The starting design was a nanobody directed at a DUF4156 domain-containing protein from Metallibacterium scheffleri. All structures and binding effects described here were inferred by computation, not observed.

Target sequence: MPTASELRVKVADTLMVSGCKFLGTVTGQGFFVQNAENAARGKAADMGANRIVWLTIQDGETPNASGNAYLCQE

Starting nanobody: QVQLVESGGGLVQAGGSLRLSCAASGSSVSDHPVGWYRQAPGKQRELVAAIYADGTLYYADSVKGRFTISRDNAKNTVYLQMNSLKPGDTAVYYCNLIEDGPFSSDYYWGQGTQVTVSS

The predicted pose of the binder on its target:
Amino acid sequence: MPTASELRVKVADTLMVSGCKFLGTVTGQGFFVQNAENAARGKAADMGANRIVWLTIQDGETPNASGNAYLCQE
Amino acid sequence: QVQLVESGGGLVQAGGSLRLSCAASGSSVSDHPVGWYRQAPGKQRELVAAIYADGTLYYADSVKGRFTISRDNAKNTVYLQMNSLKPGDTAVYYCNLIEDGPFSSDYYWGQGTQVTVSS
């Protein structure tokens, strides 16, 4: 289950983050692809992000997710 | 630098029990998710059990109630207790550790240990 801080980072596309502050790229991994996505969202939250734009999401034996973290004005 | 060594496999009759061990070095089993996978000939590797750093457990439906994952942090070792073994449990069992970092993560695999369950 995702944590509260992971849930604060909403998934967005590139247009939704136009004008937001880019904070960096994060990668997460886990036994299931949802774990990998939540891990990446957690790292983004630790950077102060409230949005993530996915670059890659790979399922399989070694699930992983990579995305760009942004801080957008609410 | 992370190394995982599985042991405890062997030949056992159906209904029997085995305990697998995964001894880790170069990383801590208390800080990282550790899983047991199995792969039978001609089949895809499947996750059968996992223990997360916070102690959360996962079991595949095919092994629930028969397999128990545990860890001993002082020995840096994860165990898989396998009870009520069936011929369908025959496979090479692999230990896997996910070492997560702030910028990247890696998967580490052991060499595997053979479990053969005869009818």

Residues are numbered sequentially along each chain, without an antibody numbering scheme. The nanobody gathered Pro33, Tyr37, Leu47, Ala50, Tyr52 and Ile98 around the target's Phe31, while Leu47 and Tyr58 met the target's Phe32 in the same loop. Its CDR3 lay against the target's strand at Gln29 and formed a salt bridge from Asp100 to the target's helical Lys43.

## Mutant 1: positions 33, 52, 96 and 101

The mutations were proline 33 to leucine, tyrosine 52 to lysine, asparagine 96 to histidine and glycine 101 to lysine. Pro33 and Tyr52 had packed against the target's Phe31, which Asn96 grazed. Tyr52 and the Gly101 backbone had hydrogen-bonded to the target's Asn35 and Lys43, respectively.

Predicted affinity fell, and no reliable pose emerged. Losing an aromatic partner for the target's Phe31 may have contributed.

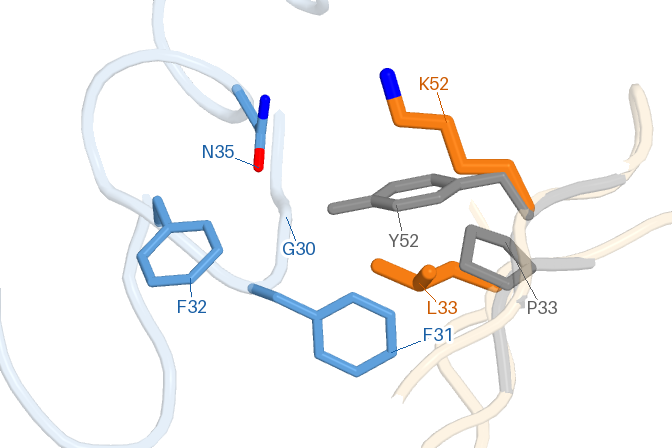
Tyrosine 52 to lysine and proline 33 to leucine, overlaid on the earlier pose near the target's Phe31 and Asn35, with old side chains gray, new ones orange and target residues blue. In every panel, a dashed line is a polar contact in that particular model; only those that persist from model to model count as bonds in the text.

## Mutant 2: positions 103, 104 and 106

Within CDR3, phenylalanine 103 went to methionine, serine 104 to leucine and aspartate 106 to phenylalanine. Only Asp106 had made contact, brushing the target's Gln29.

The mutant was inferior by the score and could not be placed confidently. The sparse original contacts did not explain why.

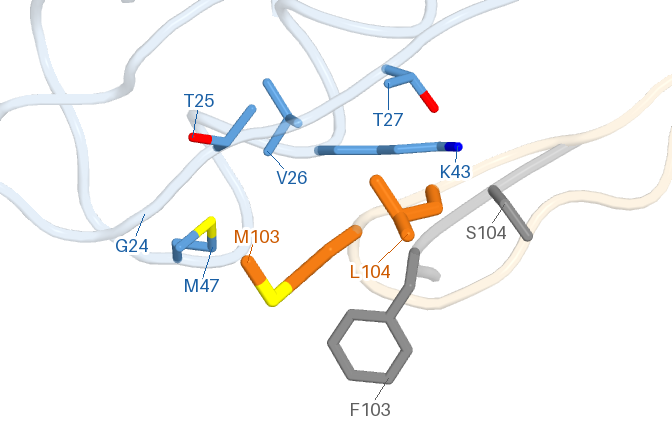
Phenylalanine 103 to methionine and serine 104 to leucine, with the target's Gly24 to Thr27, Lys43 and Met47.

## Mutant 3: positions 101, 104 and 107

This mutant combined glycine 101 to glutamate, serine 104 to leucine and tyrosine 107 to arginine. Gly101 had bonded to the target's Lys43, and Ser104 had no steady partner. Tyr107 had packed against the target's Gln29 and Thr62 and bonded to its backbone at Gly30 and Pro63.

The combination was predicted to diminish binding. Its pose was uncertain, leaving the cause unresolved.

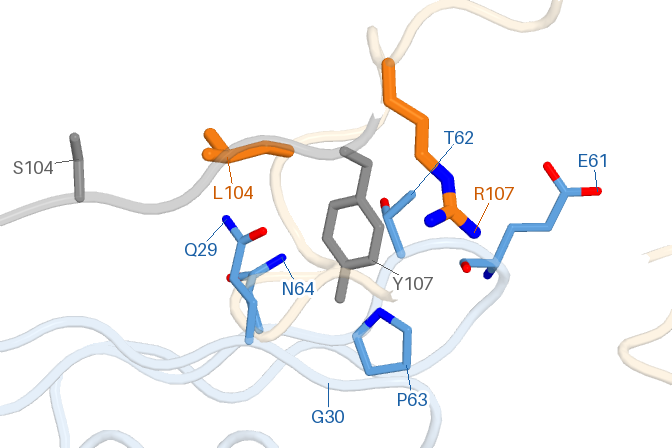
Tyrosine 107 to arginine and serine 104 to leucine, overlaid on the earlier pose near the target's Gln29, Gly30, Thr62 and Pro63.

## Mutant 4: positions 99, 101, 103 and 107

Glycine 101 to glutamate and tyrosine 107 to arginine were now joined by glutamate 99 to leucine and phenylalanine 103 to methionine. Neither Glu99 nor Phe103 had touched the target steadily.

Predicted affinity rose sharply, making this the best design so far. Met103 packed against the target's Gly24 and Met47 and paired backbones with its Thr27, to which the Ser105 backbone also bonded. Arg107 kept the tyrosine's contacts and added a hydrogen bond to the target's Gln29. Leu99 made no steady contact, and Glu101 only grazed the target's Lys43. Closer pairing with the target's strand plausibly explained the gain, although no single mutation could be credited.

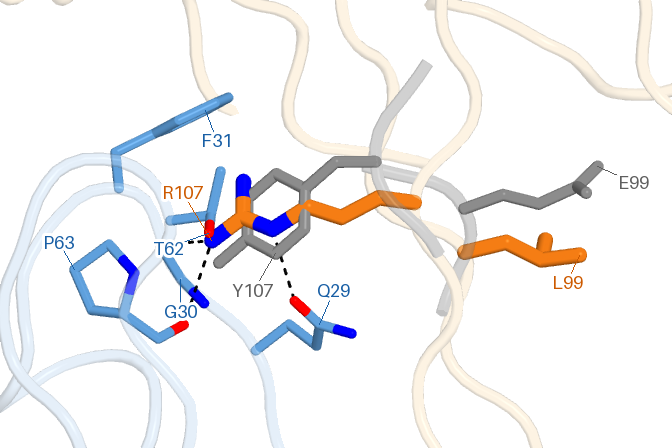
Tyrosine 107 to arginine and glutamate 99 to leucine, with the target's Gln29, Gly30, Thr62 and Pro63.

## Mutant 5: positions 35 and 98

Next came glycine 35 to leucine and isoleucine 98 to aspartate. Gly35 had lightly touched the target's Phe31, while Ile98 had covered the target's Gln29, Gly30 and Phe31.

A large predicted loss followed, with no dependable pose. Burying a carboxylate or crowding the space beside the glycine could each have been costly.

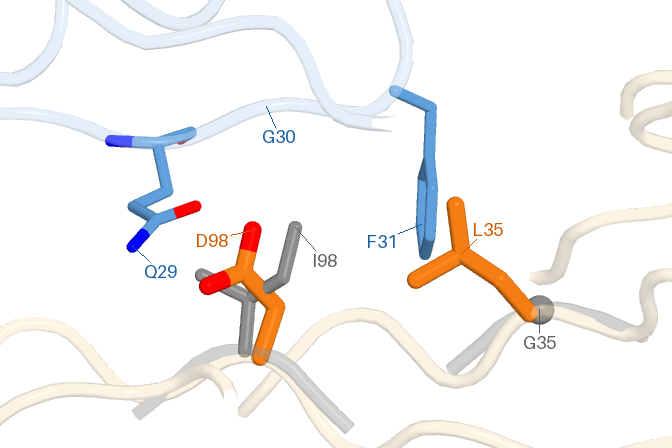
Isoleucine 98 to aspartate and glycine 35 to leucine, overlaid on the earlier pose at the target's Gln29, Gly30 and Phe31.

## Mutant 6: positions 101, 103 and 107

The mutations were glutamate 101 to aspartate, methionine 103 to phenylalanine and arginine 107 to histidine. Glu101 had skimmed the target's Lys43, Met103 had engaged its Gly24, Thr27 and Met47, and Arg107 had bridged its Gln29 and Thr62.

This mutant was far inferior by the score. The Asp101 backbone bonded to the target's Lys43, but Phe103 found no steady partner and Ser105 lost its bond to the target's Thr27. His107 retained the target's Gln29 and Thr62 but not the bonds to its Gly30 and Pro63. The strand pairing appeared to have loosened, and histidine probably lacked the reach of arginine.

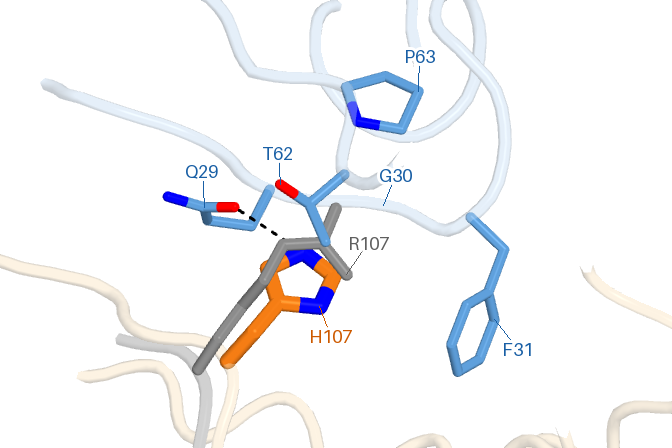
Arginine 107 to histidine, with the target's Gln29, Gly30, Thr62 and Pro63.

## Mutant 7: positions 52 and 58

In CDR2, tyrosine 52 went to alanine and tyrosine 58 to arginine. The first had contacted the target's Phe31 and Asn35, the second its Phe32.

Predicted affinity fell. Arg58 still lay against the target's Phe32, but Ala52 was apparently too short to reach its former partners. Some contacts formed elsewhere, while Met103 lost the target's Gly24 and Thr27, suggesting that the whole nanobody had shifted.

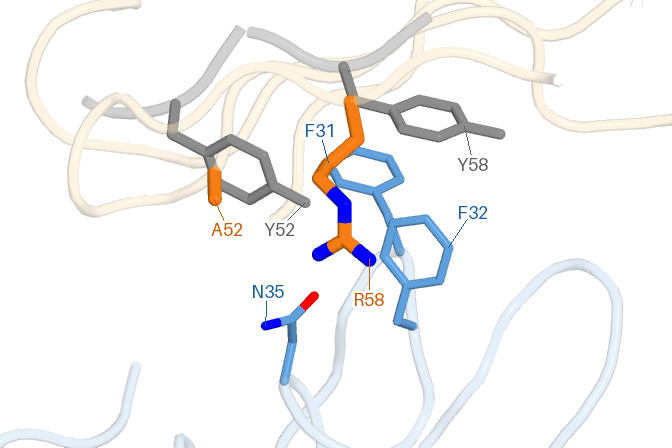
Tyrosine 52 to alanine and tyrosine 58 to arginine, with the target's Phe31, Phe32 and Asn35.

## Mutant 8: positions 34, 101 and 104

This mutant carried valine 34 to leucine, glutamate 101 to tryptophan and serine 104 to glutamate. Val34 and Glu101 had grazed the target's Phe31 and Lys43, respectively, and the Ser104 backbone had bonded to that lysine.

The set was predicted to diminish binding greatly, and no trustworthy pose resulted. The bulky tryptophan may have disturbed CDR3, though this was not tested alone.

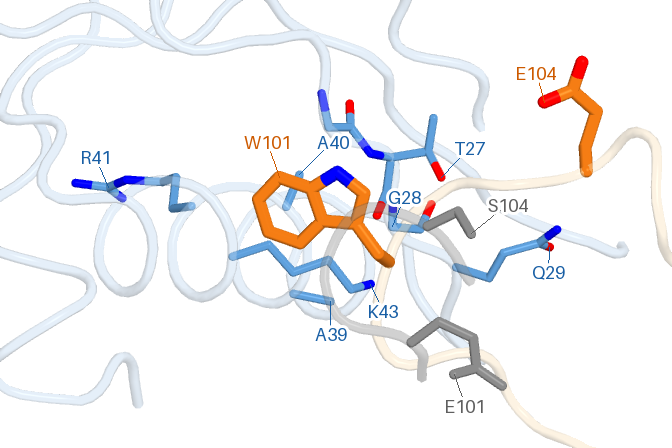
Glutamate 101 to tryptophan and serine 104 to glutamate, overlaid on the earlier pose near the target's Thr27, Ala39 and Lys43.

## Mutant 9: positions 35, 98 and 104

Glycine 35 to tyrosine accompanied isoleucine 98 to valine and serine 104 to alanine. Gly35 and Ile98 had bordered the target's Phe31, and Ser104 had bonded to its Lys43.

Predicted affinity dropped steeply, with the pose unresolved. Like mutant 5, this suggested little room at position 35, but both mutants had also altered Ile98.

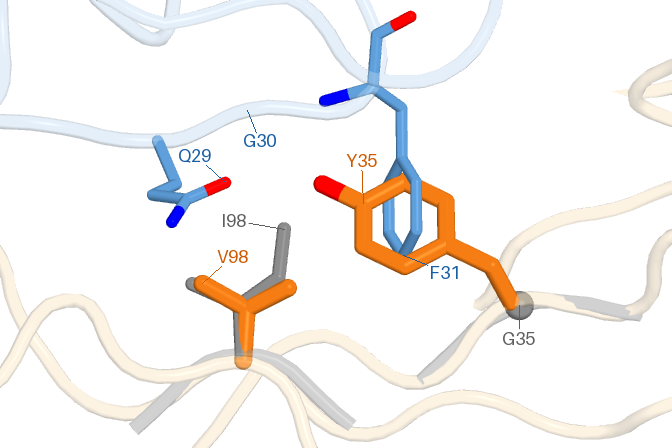
Isoleucine 98 to valine and glycine 35 to tyrosine, overlaid on the earlier pose at the target's Gln29, Gly30 and Phe31.

## Mutant 10: positions 98, 101, 104 and 107

The mutations were isoleucine 98 to leucine, glutamate 101 to tyrosine, serine 104 to threonine and arginine 107 to proline. Ile98 and Arg107 had both met the target's Gln29 and Gly30, and the other two its Lys43.

The predicted loss was large, and the placement unreliable. Proline could not have supplied arginine's hydrogen bonds and may have bent the loop.

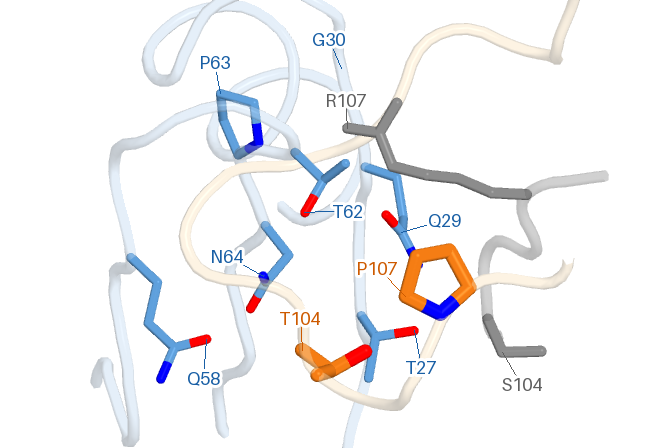
Arginine 107 to proline and serine 104 to threonine, overlaid on the earlier pose near the target's Thr27, Gln29, Thr62 and Pro63.

## Mutant 11: positions 58 and 107

Arginine 107 to proline was next paired with tyrosine 58 to isoleucine. Tyr58 had rested on the target's Phe32, and Arg107 had bonded to its Gln29, Gly30 and Pro63.

By the score the pair was far inferior, and it gave no confident pose. Stripping aromatic packing and hydrogen bonds from separate parts of the interface was a likely cause.

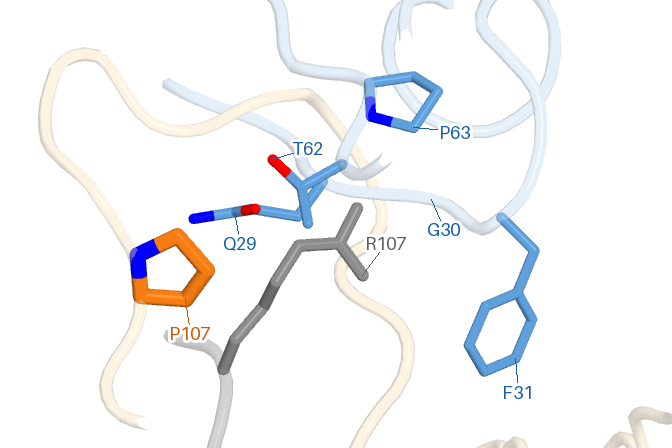
Arginine 107 to proline, overlaid on the earlier pose near the target's Gln29, Gly30, Thr62 and Pro63.

## Mutant 12: positions 58 and 100

Here tyrosine 58 went to leucine and aspartate 100 to threonine. Tyr58 had packed against the target's Phe32, and Asp100 had formed the salt bridge with its Lys43.

Predicted affinity fell markedly. Leu58 still touched the target's Phe32, whereas Thr100 had no steady partner. Tyr52 gained contacts, but Met103 left the target's Gly24. The missing charge pair was a plausible explanation, although leucine may also have packed less well than a ring.

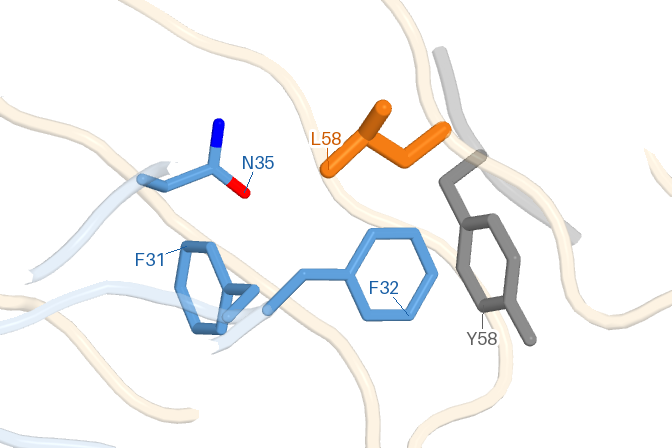
Tyrosine 58 to leucine, with the target's Phe31, Phe32 and Asn35.

## Mutant 13: positions 102 and 107

This mutant joined proline 102 to isoleucine with arginine 107 to histidine. Pro102 had brushed the target's Lys43, and Arg107 had spanned its Gln29 and Thr62.

The result was a large predicted loss without a reliable pose. Histidine's shorter reach may again have mattered, as may the loss of proline's rigidity.

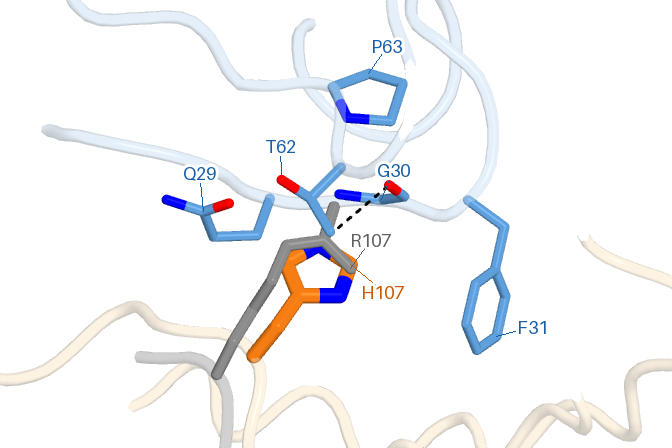
Arginine 107 to histidine, with the target's Gln29, Gly30, Thr62 and Pro63.

## Mutant 14: positions 33 and 106

The mutations were proline 33 to asparagine and aspartate 106 to phenylalanine. Pro33 had packed against the target's Phe31, and Asp106 had grazed its Gln29.

The pair was predicted to boost binding and became the best design so far. Both new residues kept essentially the old contacts, so these did not explain the gain.

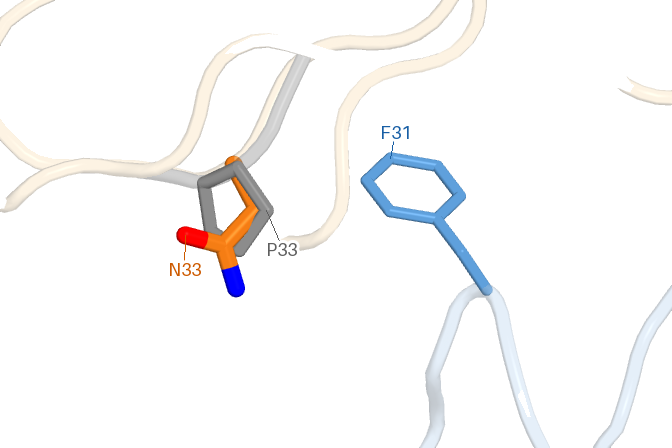
Proline 33 to asparagine, beside the target's Phe31.

## Mutant 15: positions 33 and 105

Asparagine 33 to phenylalanine was combined with serine 105 to leucine. Asn33 had met the target's Phe31. Ser105 had lain against the target's Gly28 and Gln29 and hydrogen-bonded to its Thr27, Gln29 and Lys43.

Predicted affinity fell steeply, and the pose became uncertain. Both side chains grew, and leucine probably suited the serine's tight, polar site poorly.

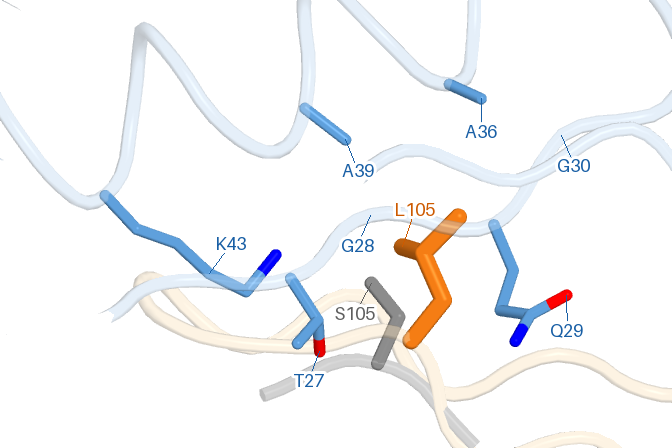
Serine 105 to leucine, overlaid on the earlier pose near the target's Thr27, Gly28, Gln29 and Lys43.

## Mutant 16: positions 102 and 104

Proline 102 went to glycine and serine 104 to asparagine. In the best design so far, both had only skimmed the target's Lys43, and Ser104 its Thr27 too.

The mutant was inferior by the score. Asn104 gained a hydrogen bond to the target's Thr27, and Met103 moved from the target's Gly24 to its Val26. Glycine's flexibility may have cost more than the new bond returned.

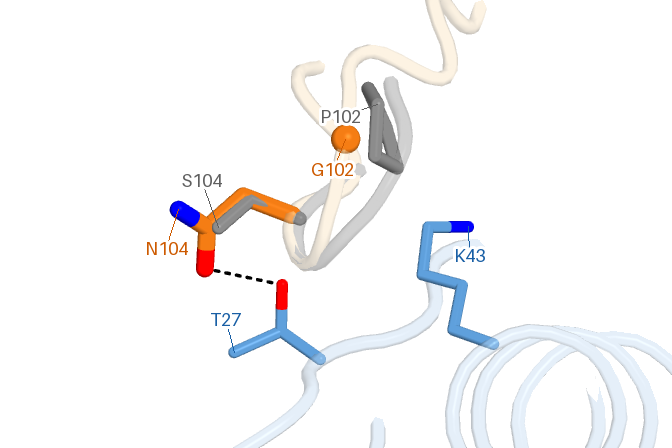
Serine 104 to asparagine and proline 102 to glycine, with the target's Thr27 and Lys43.

## Mutant 17: positions 52, 58, 105 and 106

The mutations were tyrosine 52 to isoleucine, tyrosine 58 to isoleucine, serine 105 to valine and phenylalanine 106 to isoleucine. The tyrosines had flanked the target's Phe31 and Phe32, Ser105 had bonded along its strand, and Phe106 had brushed its Gln29.

Together they were predicted to diminish binding severely, leaving no credible pose. Branched aliphatic side chains probably replaced neither the rings nor the small hydroxyl well.

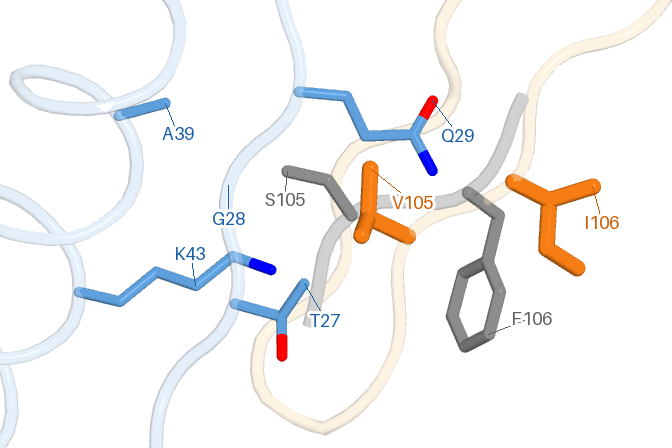
Serine 105 to valine and phenylalanine 106 to isoleucine, with the target's Thr27, Gly28, Gln29 and Lys43.

## Mutant 18: positions 31, 53 and 104

This mutant carried aspartate 31 to glycine, alanine 53 to serine and serine 104 to leucine. Only Ser104 had reached the target, lightly, at Thr27 and Lys43.

Predicted affinity rose, giving a new best design so far. Leu104 packed against the target's Thr27, while Gly31 and Ser53 made no steady contact and Ser105 lost its bond to the target's Lys43. Covering the threonine's methyl group may have helped. Leu104 had also appeared in the inferior mutants 2 and 3, so any benefit probably depended on the surrounding loop.

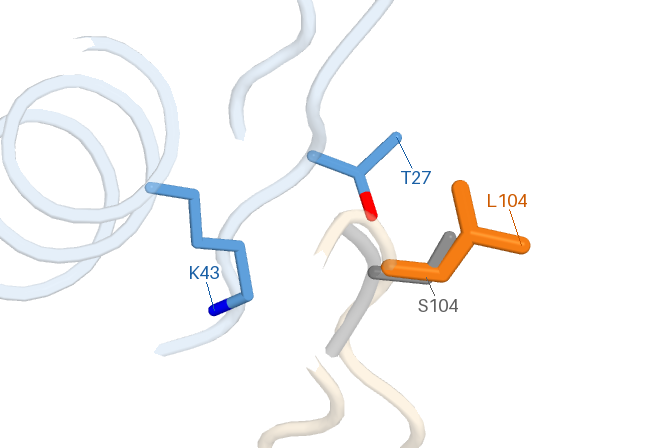
Serine 104 to leucine, with the target's Thr27 and Lys43.

## Mutant 19: positions 100, 101, 102 and 106

The mutations were aspartate 100 to glutamine, glutamate 101 to glutamine, proline 102 to glutamate and phenylalanine 106 to glutamine. Asp100 had paired with the target's Lys43, which Glu101 and Pro102 grazed, and Phe106 had skimmed the target's Gln29.

A large predicted loss resulted, with no dependable pose. As in mutant 12, neutralizing position 100 was a likely contributor.

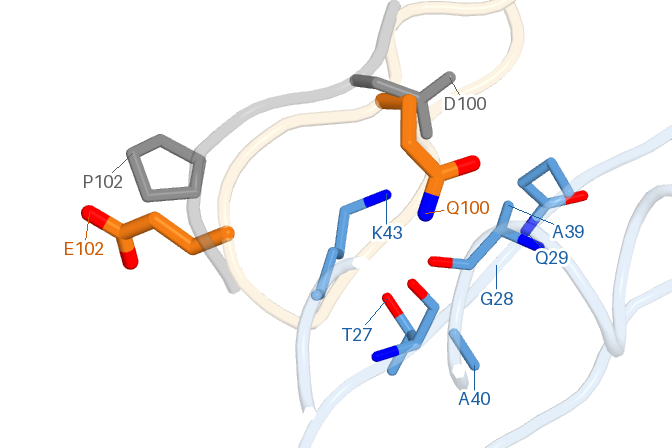
Aspartate 100 to glutamine and proline 102 to glutamate, overlaid on the earlier pose near the target's Thr27, Ala39 and Lys43.

## The resulting design

Mutant 18 was the best overall. It retained the mutations of mutants 4 and 14, had a confidently predicted interface, and was far superior to the starting design by the score.

Final nanobody: QVQLVESGGGLVQAGGSLRLSCAASGSSVSGHNVGWYRQAPGKQRELVAAIYSDGTLYYADSVKGRFTISRDNAKNTVYLQMNSLKPGDTAVYYCNLILDEPMLSFRYWGQGTQVTVSS

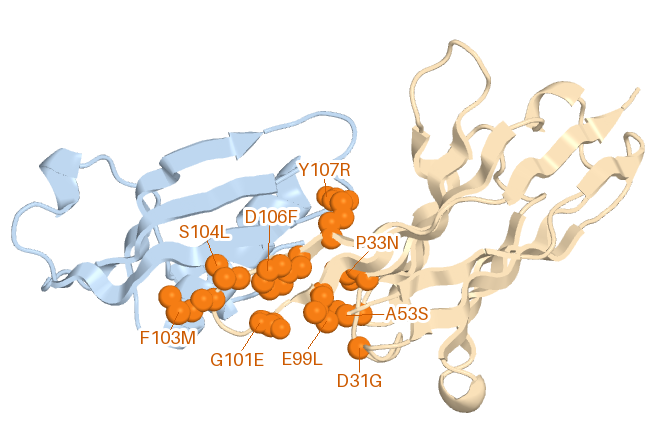
The final complex, with the target pale blue, the nanobody pale orange and side chains that differ from the start as orange spheres.

Because mutations always came in groups, the preferences at individual positions remained inferences. The predictions favored a largely hydrophobic cradle for the target's Phe31 and Phe32, built from the nanobody's Tyr37, Leu47, Ala50, Tyr52, Tyr58 and Ile98, with a compact residue at position 33 and glycine at 35.

In CDR3, they favored backbone pairing with the target's Thr27, a flexible hydrophobic Met103 against its Gly24 and Met47, and a small polar Ser105 against its strand. Leu104 suited this arrangement once it had formed. Acidic Asp100 complemented the target's Lys43, and the long, hydrogen-bonding Arg107 reached the target's Gln29, Gly30 and Pro63.

The predictions argued against enlarging positions 35 or 105, replacing Ile98, Pro102 or the CDR2 tyrosines, neutralizing Asp100, and putting histidine or proline at position 107.